Researcher: The starting design is a nanobody against an HTH cro/C1-type domain-containing protein from Lacticaseibacillus.

Target: MLQRAAKDVKVSIKNRLNERGMTQREIGKMLGISAQQMSRAVAGASGPRDIEIREQIYKILGMDEKEV

Nanobody: QVQLQESGGGLVQAGGSLRLSCAASGHTSSIISMGWFRQAPGKEREFVGAIQWGSGRTSYADSVKDRFTISRDNAKNTVYLEMNNLKPEDTAVYYCAALLVRTDDSGGKDYEMYWGQGTQVTVSS

Co-folded model of the target and the binder:
């Protein structure tokens, strides 16, 4: 049960953050990206940079990149 | 497996200075960044500062800007936090954090984030 619709991206990231005891802010600080860039990526924005950041977040959180 | 070991915490009077160290050991790959967070009793963990390993660029929380300095020793995989003009409000457990990446033979990247166990800093007035 790892498949995610694109509309569920923000919810699944937030759920995994809670499971890991981490915050979005903490990850952004360690990646060296702005809070705005983090917020856009977590909200599922579709720009090339947003997708790159979201994939990095997935890897840090141990999420499946294919959303399967 | 990577282990982060903080050291240098302790008790200091207001206005004093401390220097924290955090060494990364084990299966260290390429470090992207290392940094410091802190947590006072009853409060949420907050960012203190970080250094990007490649560029050396630092960033700091507003509350510690101009008083704290982060530096690194690449050869030792170690980050330092130099704390000056300490105030009672700086009292907290200080945690080291490290973000690492490993590139496999196919060009894929794995990102890993690690946390230390923390070192207590107590600033008495």
């Amino acid at each position: 049960m790892l498949q995610r619709a694109a509309k569920d991206v923000k919810v699944s990231i937030k759920n995994r953050l809670n499971e890991r005891g981490m915050t979005q802010r903490e990850i952004g600080k360690m990646l060296g990206i702005s809070a705005q860039q983090m917020s856009r990526a977590v909200a599922g924005a579709s720009g090339p940079r947003d997708i790159e950041i979201r994939e990095q977040i997935y890897k840090i959180l141990g999420m499946d990149e294919k959303e399967v | 497996q990577v282990q982060l070991q903080e050291s240098g915490g302790g008790l200091v009077q207001a206005g004093g200075s401390l220097r924290l160290s955090c060494a990364a050991s084990g299966h260290t790959s390429s470090i992207i960044s290392m940094g410091w967070f802190r947590q006072a009793p009853g409060k949420e963990r907050e960012f203190v500062g970080a250094i990007q390993w490649g560029s050396g660029r630092t960033s700091y929380a507003d509350s510690v800007k101009d008083r704290f300095t982060i530096s690194r020793d690449n050869a030792k995989n170690t980050v330092y936090l130099e704390m000056n003009n300490l105030k009672p409000e700086d009292t907290a457990v200080y945690y080291c954090a490290a973000l690492l990446v490993r590139t496999d033979d196919s060009g894929g990247k794995d990102y890993e984030m690690y946390w230390g166990q923390g070192t207590q800093v107590t600033v008495s007035s």

With each chain numbered sequentially, how does it sit?

Modeller: All structures and binding effects here are computed, with no experimental measurements behind them. Binder residues Ser33, Phe37, Ala97, Leu99 and Met113 surround target Met30, in a helix. On the binder's framework, Phe47 lies against target Lys29, Trp115 rests on target Glu26, and Arg45 forms a salt bridge with that glutamate. CDR3 reaches target Gln56, Lys59 and Ile60.

Researcher: Taking this as the template, is binding lower or higher after the binder replacements S33L and Q52E?

Modeller: Lower, as predicted, with no reliable pose. Leucine cannot make the hydrogen bond from CDR1's Ser33 to the target's Met30 backbone. CDR2's Gln52 only grazes target Lys29 through Gly32, but its new charge could also matter.

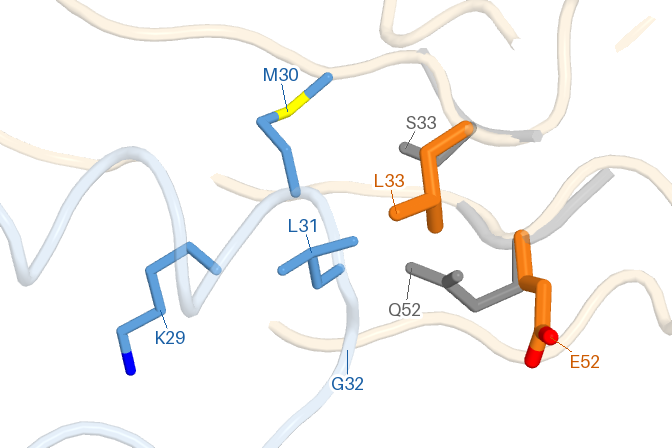
S33L and Q52E on the template's pose near target Lys29 to Gly32, with old side chains gray, new ones orange and target residues blue. The close-ups each come from a single predicted structure, whose polar contacts are dashed; the description keeps to bonds found in a majority of the models.

Researcher: With S33H and Y111W, is binding tightened or loosened?

Modeller: Loosened, by the look of the prediction, and the placement is uncertain. Histidine may crowd the serine's site. In CDR3, tryptophan removes the Tyr111 hydroxyl and adds bulk where the tyrosine hydrogen-bonds to target Gln56 and lies against Lys59 and Ile60.

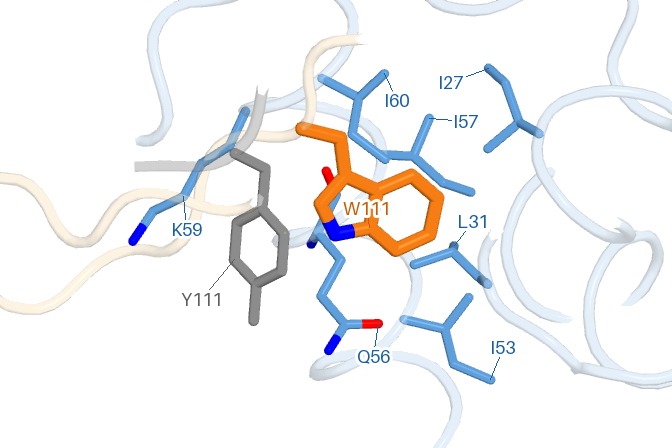
Y111W on the template's pose, near target Gln56, Lys59 and Ile60.

Researcher: Would swapping in K109W and Y111E be an upgrade?

Modeller: No, a predicted downgrade, without a settled pose. CDR3's Lys109 bonds to target Lys59 through its own backbone, which tryptophan could still do. Glutamate gives up Tyr111's ring and may sit poorly beside the nonpolar target Ile60.

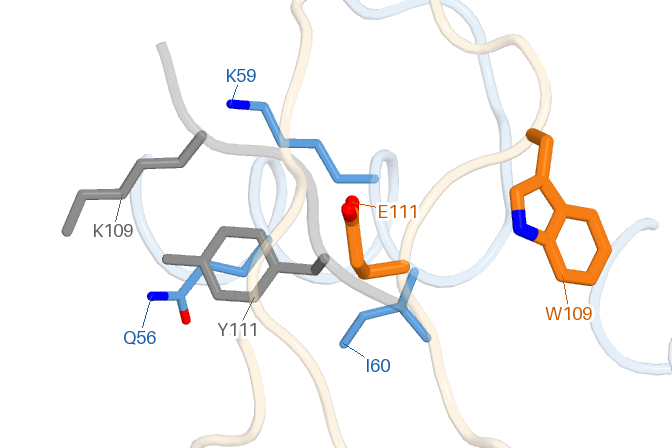
K109W and Y111E on the template's pose, near target Gln56, Lys59 and Ile60.

Researcher: Do R57Y and M113I weaken or strengthen binding?

Modeller: They weaken it in the model, which cannot place the binder confidently. CDR2 loses the arginine that hydrogen-bonds to the target's Gly32 backbone. In CDR3, isoleucine's early branch may fit target Met22 and Met30 less well than methionine does.

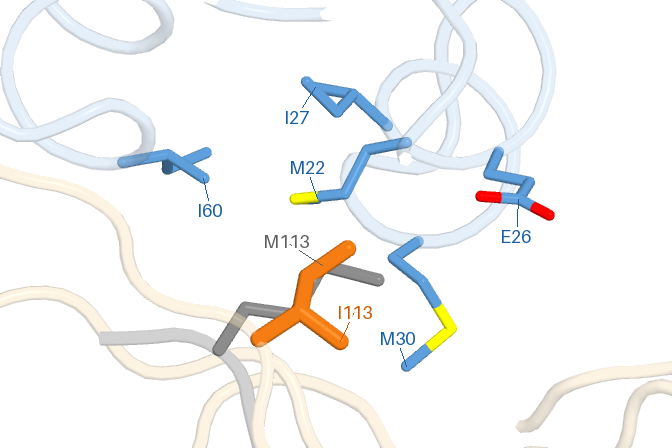
M113I on the template's pose, near target Met22, Met30 and Ile60.

Researcher: Could A98P and L99K cost the binder some grip?

Modeller: Yes, the predicted grip loosens, and the pose is doubtful. Lysine brings a charge where Leu99 nestles among target Met30, Leu31 and Ile60. Ala98 hardly meets the target, but proline could distort CDR3.

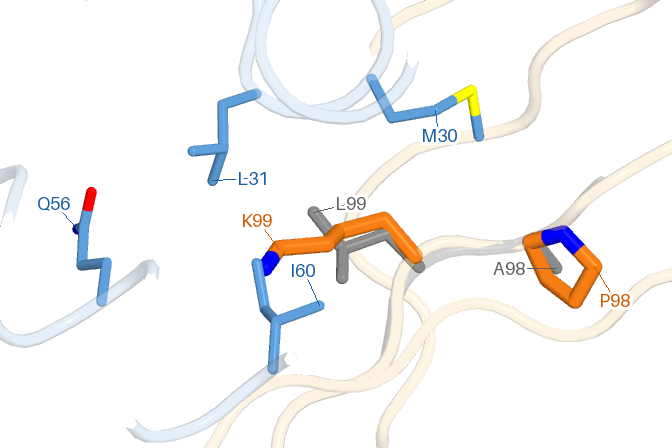
A98P and L99K on the template's pose, near target Met30, Leu31 and Ile60.

Researcher: True or false: R102L with T103V strengthens binding.

Modeller: False; computed binding gets weaker, and no dependable pose emerges. Neither original CDR3 residue steadily touches the target, so contacts don't explain this.

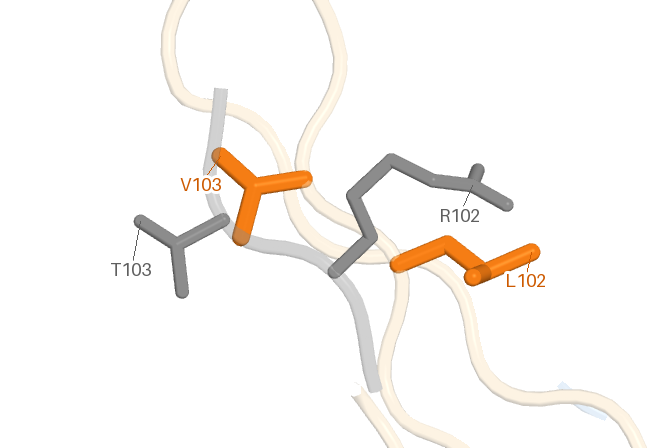
R102L and T103V on the template's pose, with no target residue close enough to draw.

Researcher: Is binding lower or higher after S33D and L99P?

Modeller: Predicted lower, with the arrangement unresolved. Aspartate normally cannot donate a hydrogen bond to the target's Met30 backbone as serine can. Proline sacrifices Leu99's reach into the hydrophobic patch, so either could be responsible.

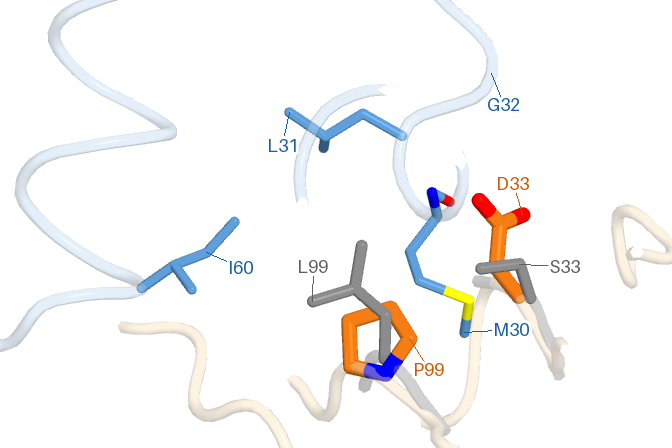
S33D and L99P on the template's pose, near target Met30, Leu31, Gly32 and Ile60.

Researcher: With A98E and M113L, is binding tightened or loosened?

Modeller: Tightened, going by the prediction. Leu113 keeps the methionine's contacts with target Met22 and Met30 and adds Ile60, perhaps filling that nonpolar surface better. Glu98, like the alanine, only brushes target Met30, while binder Asp110 gains a salt bridge to target Lys59. The credit cannot be divided, and both replacements enter the template.

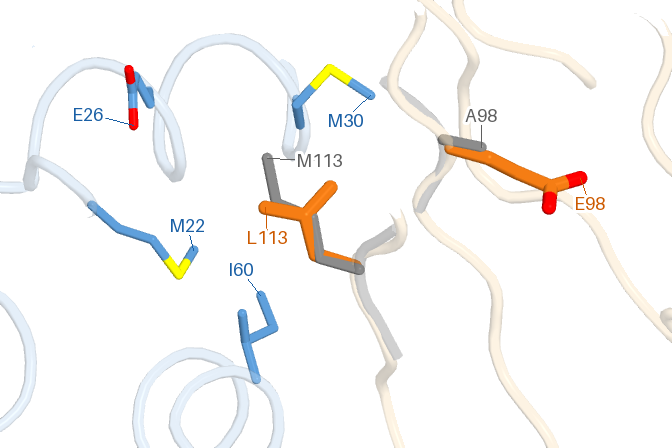
A98E and M113L near target Met22, Glu26, Met30 and Ile60.

Researcher: Would I32L and E98A be an upgrade on that template?

Modeller: No, a large predicted downgrade, with no trustworthy pose. CDR1's Ile32 and CDR3's Glu98 only skim target Met30, so contacts say little. They might support the loops' shapes.

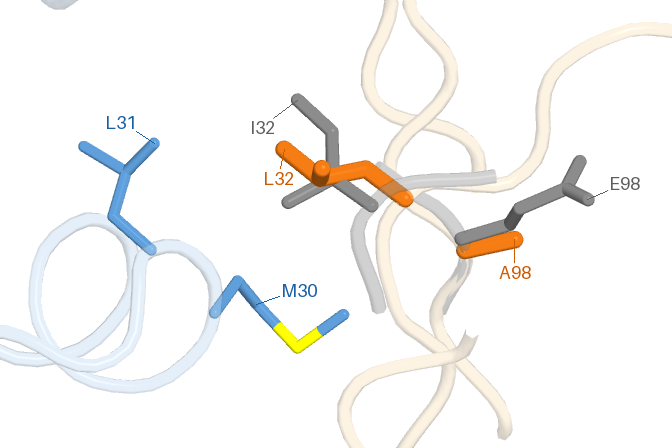
I32L and E98A near target Met30 and Leu31.

Researcher: Do Q52N and Y111F weaken or strengthen binding?

Modeller: They are expected to weaken it, and the pose is unclear. Asparagine shortens a side chain already scarcely reaching the target. Phenylalanine keeps the ring but cannot hydrogen-bond to target Gln56. This design cannot separate those effects.

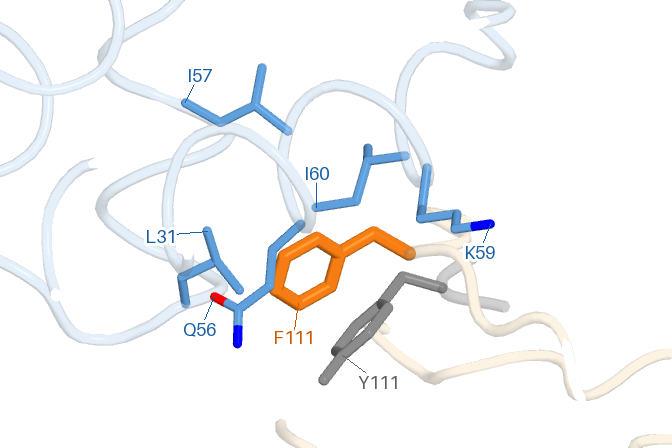
Y111F on the template's pose, near target Gln56, Lys59 and Ile60.

Researcher: Could A97E and L113F cost some grip?

Modeller: Yes, the modelled grip loosens sharply, leaving no firm placement. Glutamate puts bulk and charge where little Ala97 meets target Met30. Phenylalanine enlarges the side chain facing target Met22, Met30 and Ile60.

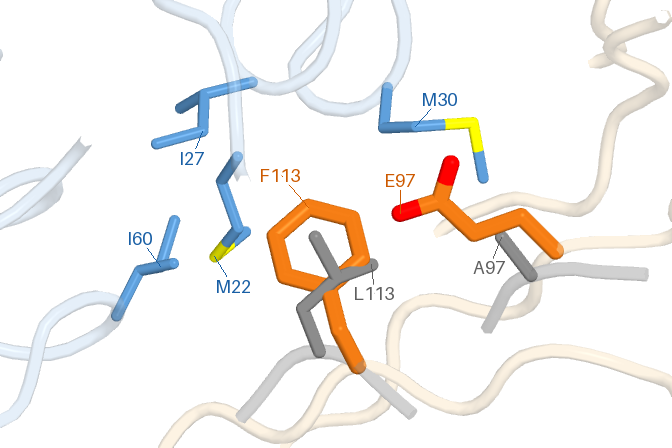
A97E and L113F near target Met22, Ile27, Met30 and Ile60.

Researcher: True or false: A50V with D110W strengthens binding.

Modeller: False; predicted binding gets much weaker, with an uncertain pose. Tryptophan cannot form Asp110's salt bridge to target Lys59. Valine may also crowd the spot where CDR2's Ala50 lightly touches target Lys29 and Met30.

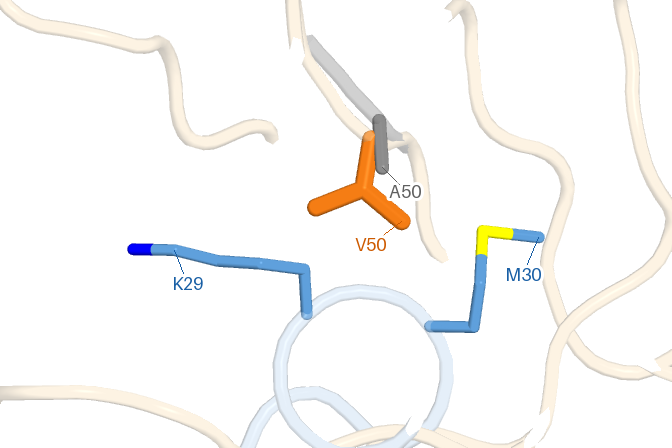
A50V on the template's pose, near target Lys29 and Met30.

Researcher: Is binding lower or higher after Y111F and L113F together?

Modeller: Neither; the prediction is essentially the same, and the template stays. Phe111 loses the hydrogen bond but lies against target Gln56, Lys59 and Ile60. Phe113 keeps the leucine's partners, and binder Gln52 gains a hydrogen bond to the target's Met30 backbone. Both rings seem tolerated, which casts suspicion on Q52N and A97E in the earlier pairings.

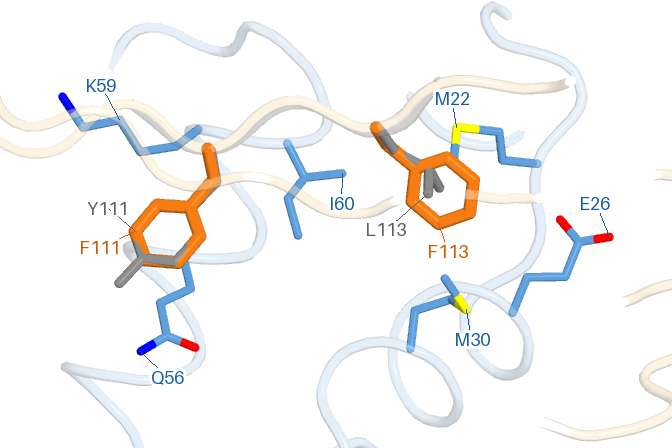
Y111F and L113F near target Met22, Met30, Gln56, Lys59 and Ile60.

Researcher: With E98Q and Y111M, is binding tightened or loosened?

Modeller: Loosened, the model suggests, and the pose shifts. Met111 leaves target Gln56 and Lys59 for Met22, Ile27, Leu61 and Ile60, bonding backbone to backbone with the last. Gln98 still only grazes target Met30. Binder Ile32, Ala50 and Gln52 gain contacts, but Asp110's salt bridge, Leu99's contact with target Ile60 and Arg45's hydrogen bond to target Gly21 disappear. A ring at 111 may help hold the original arrangement.

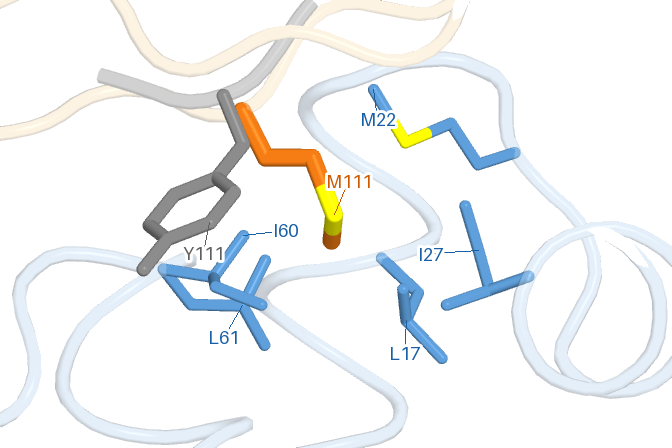
Y111M near target Met22, Ile27, Ile60 and Leu61, with the old binder laid onto the new pose.

Researcher: Would Q52T and E98V be an upgrade?

Modeller: No, a steep predicted downgrade, and the binder finds no convincing position. Both original residues touch the target only lightly, so contacts offer little explanation. Two side chains branched near the backbone might disturb their loops.

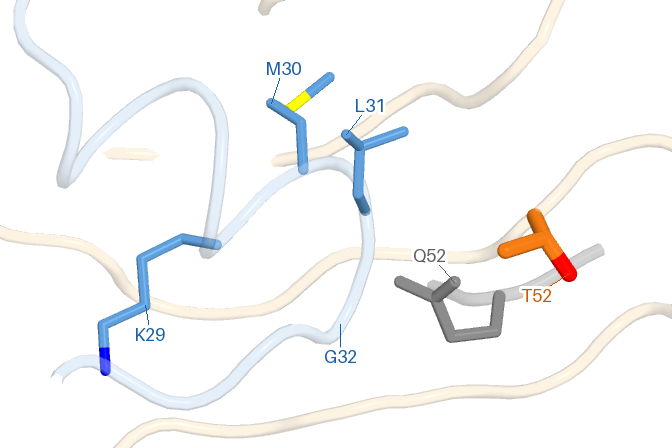
Q52T near target Lys29, Met30, Leu31 and Gly32.

Researcher: Do Q52W and G54S weaken or strengthen binding?

Modeller: They strengthen predicted binding greatly, and both join the template. Where glutamine made glancing contact, Trp52 rests on target Gly32, whose lack of a side chain plausibly lets a flat ring approach the backbone. Binder Ser33 keeps its hydrogen bond but stops packing against target Met30. Ser54, like the glycine, makes no steady contact, though it could contribute by shaping CDR2.

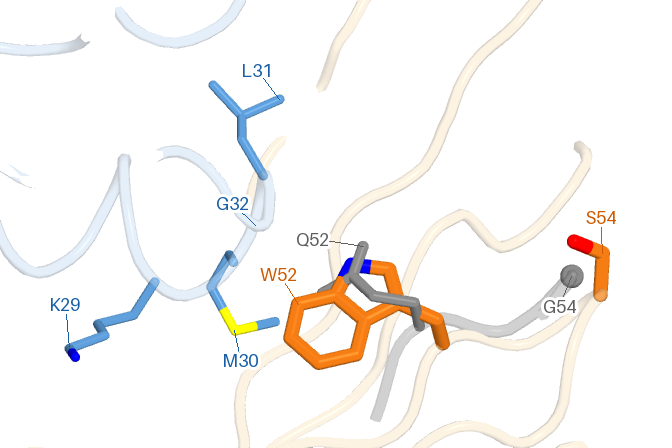
Q52W and G54S near target Lys29, Met30, Leu31 and Gly32.

Researcher: Which design is best overall?

Modeller: That one, carrying Q52W, G54S, A98E and M113L. Its predicted binding is far better than the start's, with moderate confidence in the interface.

Final sequence: QVQLQESGGGLVQAGGSLRLSCAASGHTSSIISMGWFRQAPGKEREFVGAIWWSSGRTSYADSVKDRFTISRDNAKNTVYLEMNNLKPEDTAVYYCAELLVRTDDSGGKDYELYWGQGTQVTVSS

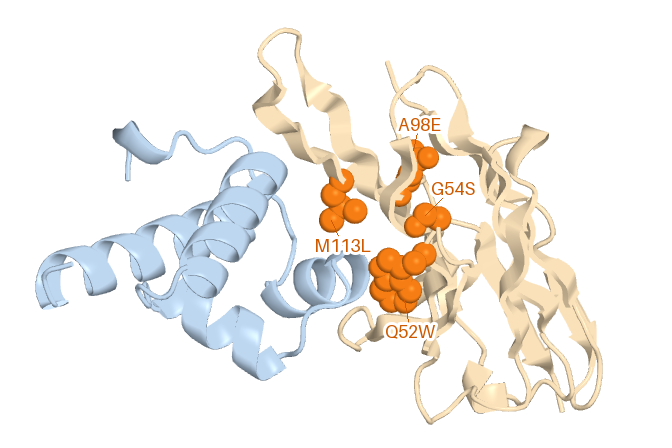
The final complex, with the target pale blue, the binder pale orange and side chains differing from the start as orange spheres.

Researcher: What does this target want from a binder?

Modeller: The predictions favor a nonpolar cradle for target Met30 and nearby Met22, Leu31 and Ile60, made from binder Phe37, small Ala97, Leu99, and leucine or possibly phenylalanine at 113. Binder position 111 suits a tyrosine or phenylalanine ring against target Gln56, Lys59 and Ile60, and 52 suits tryptophan over target Gly32, here accompanied by Ser54.

The favored design keeps Ser33 bonded to the target's Met30 backbone, Arg45 and Trp115 at target Glu26, and Phe47 against target Lys29. Glu98 also seems worth keeping despite its faint contact.

The predictions disfavor larger residues at binder 33, charge at 97 or 99, proline at 98 or 99, and glutamate, asparagine or threonine at 52. Every replacement comes paired with another, so these single-position preferences remain inferences.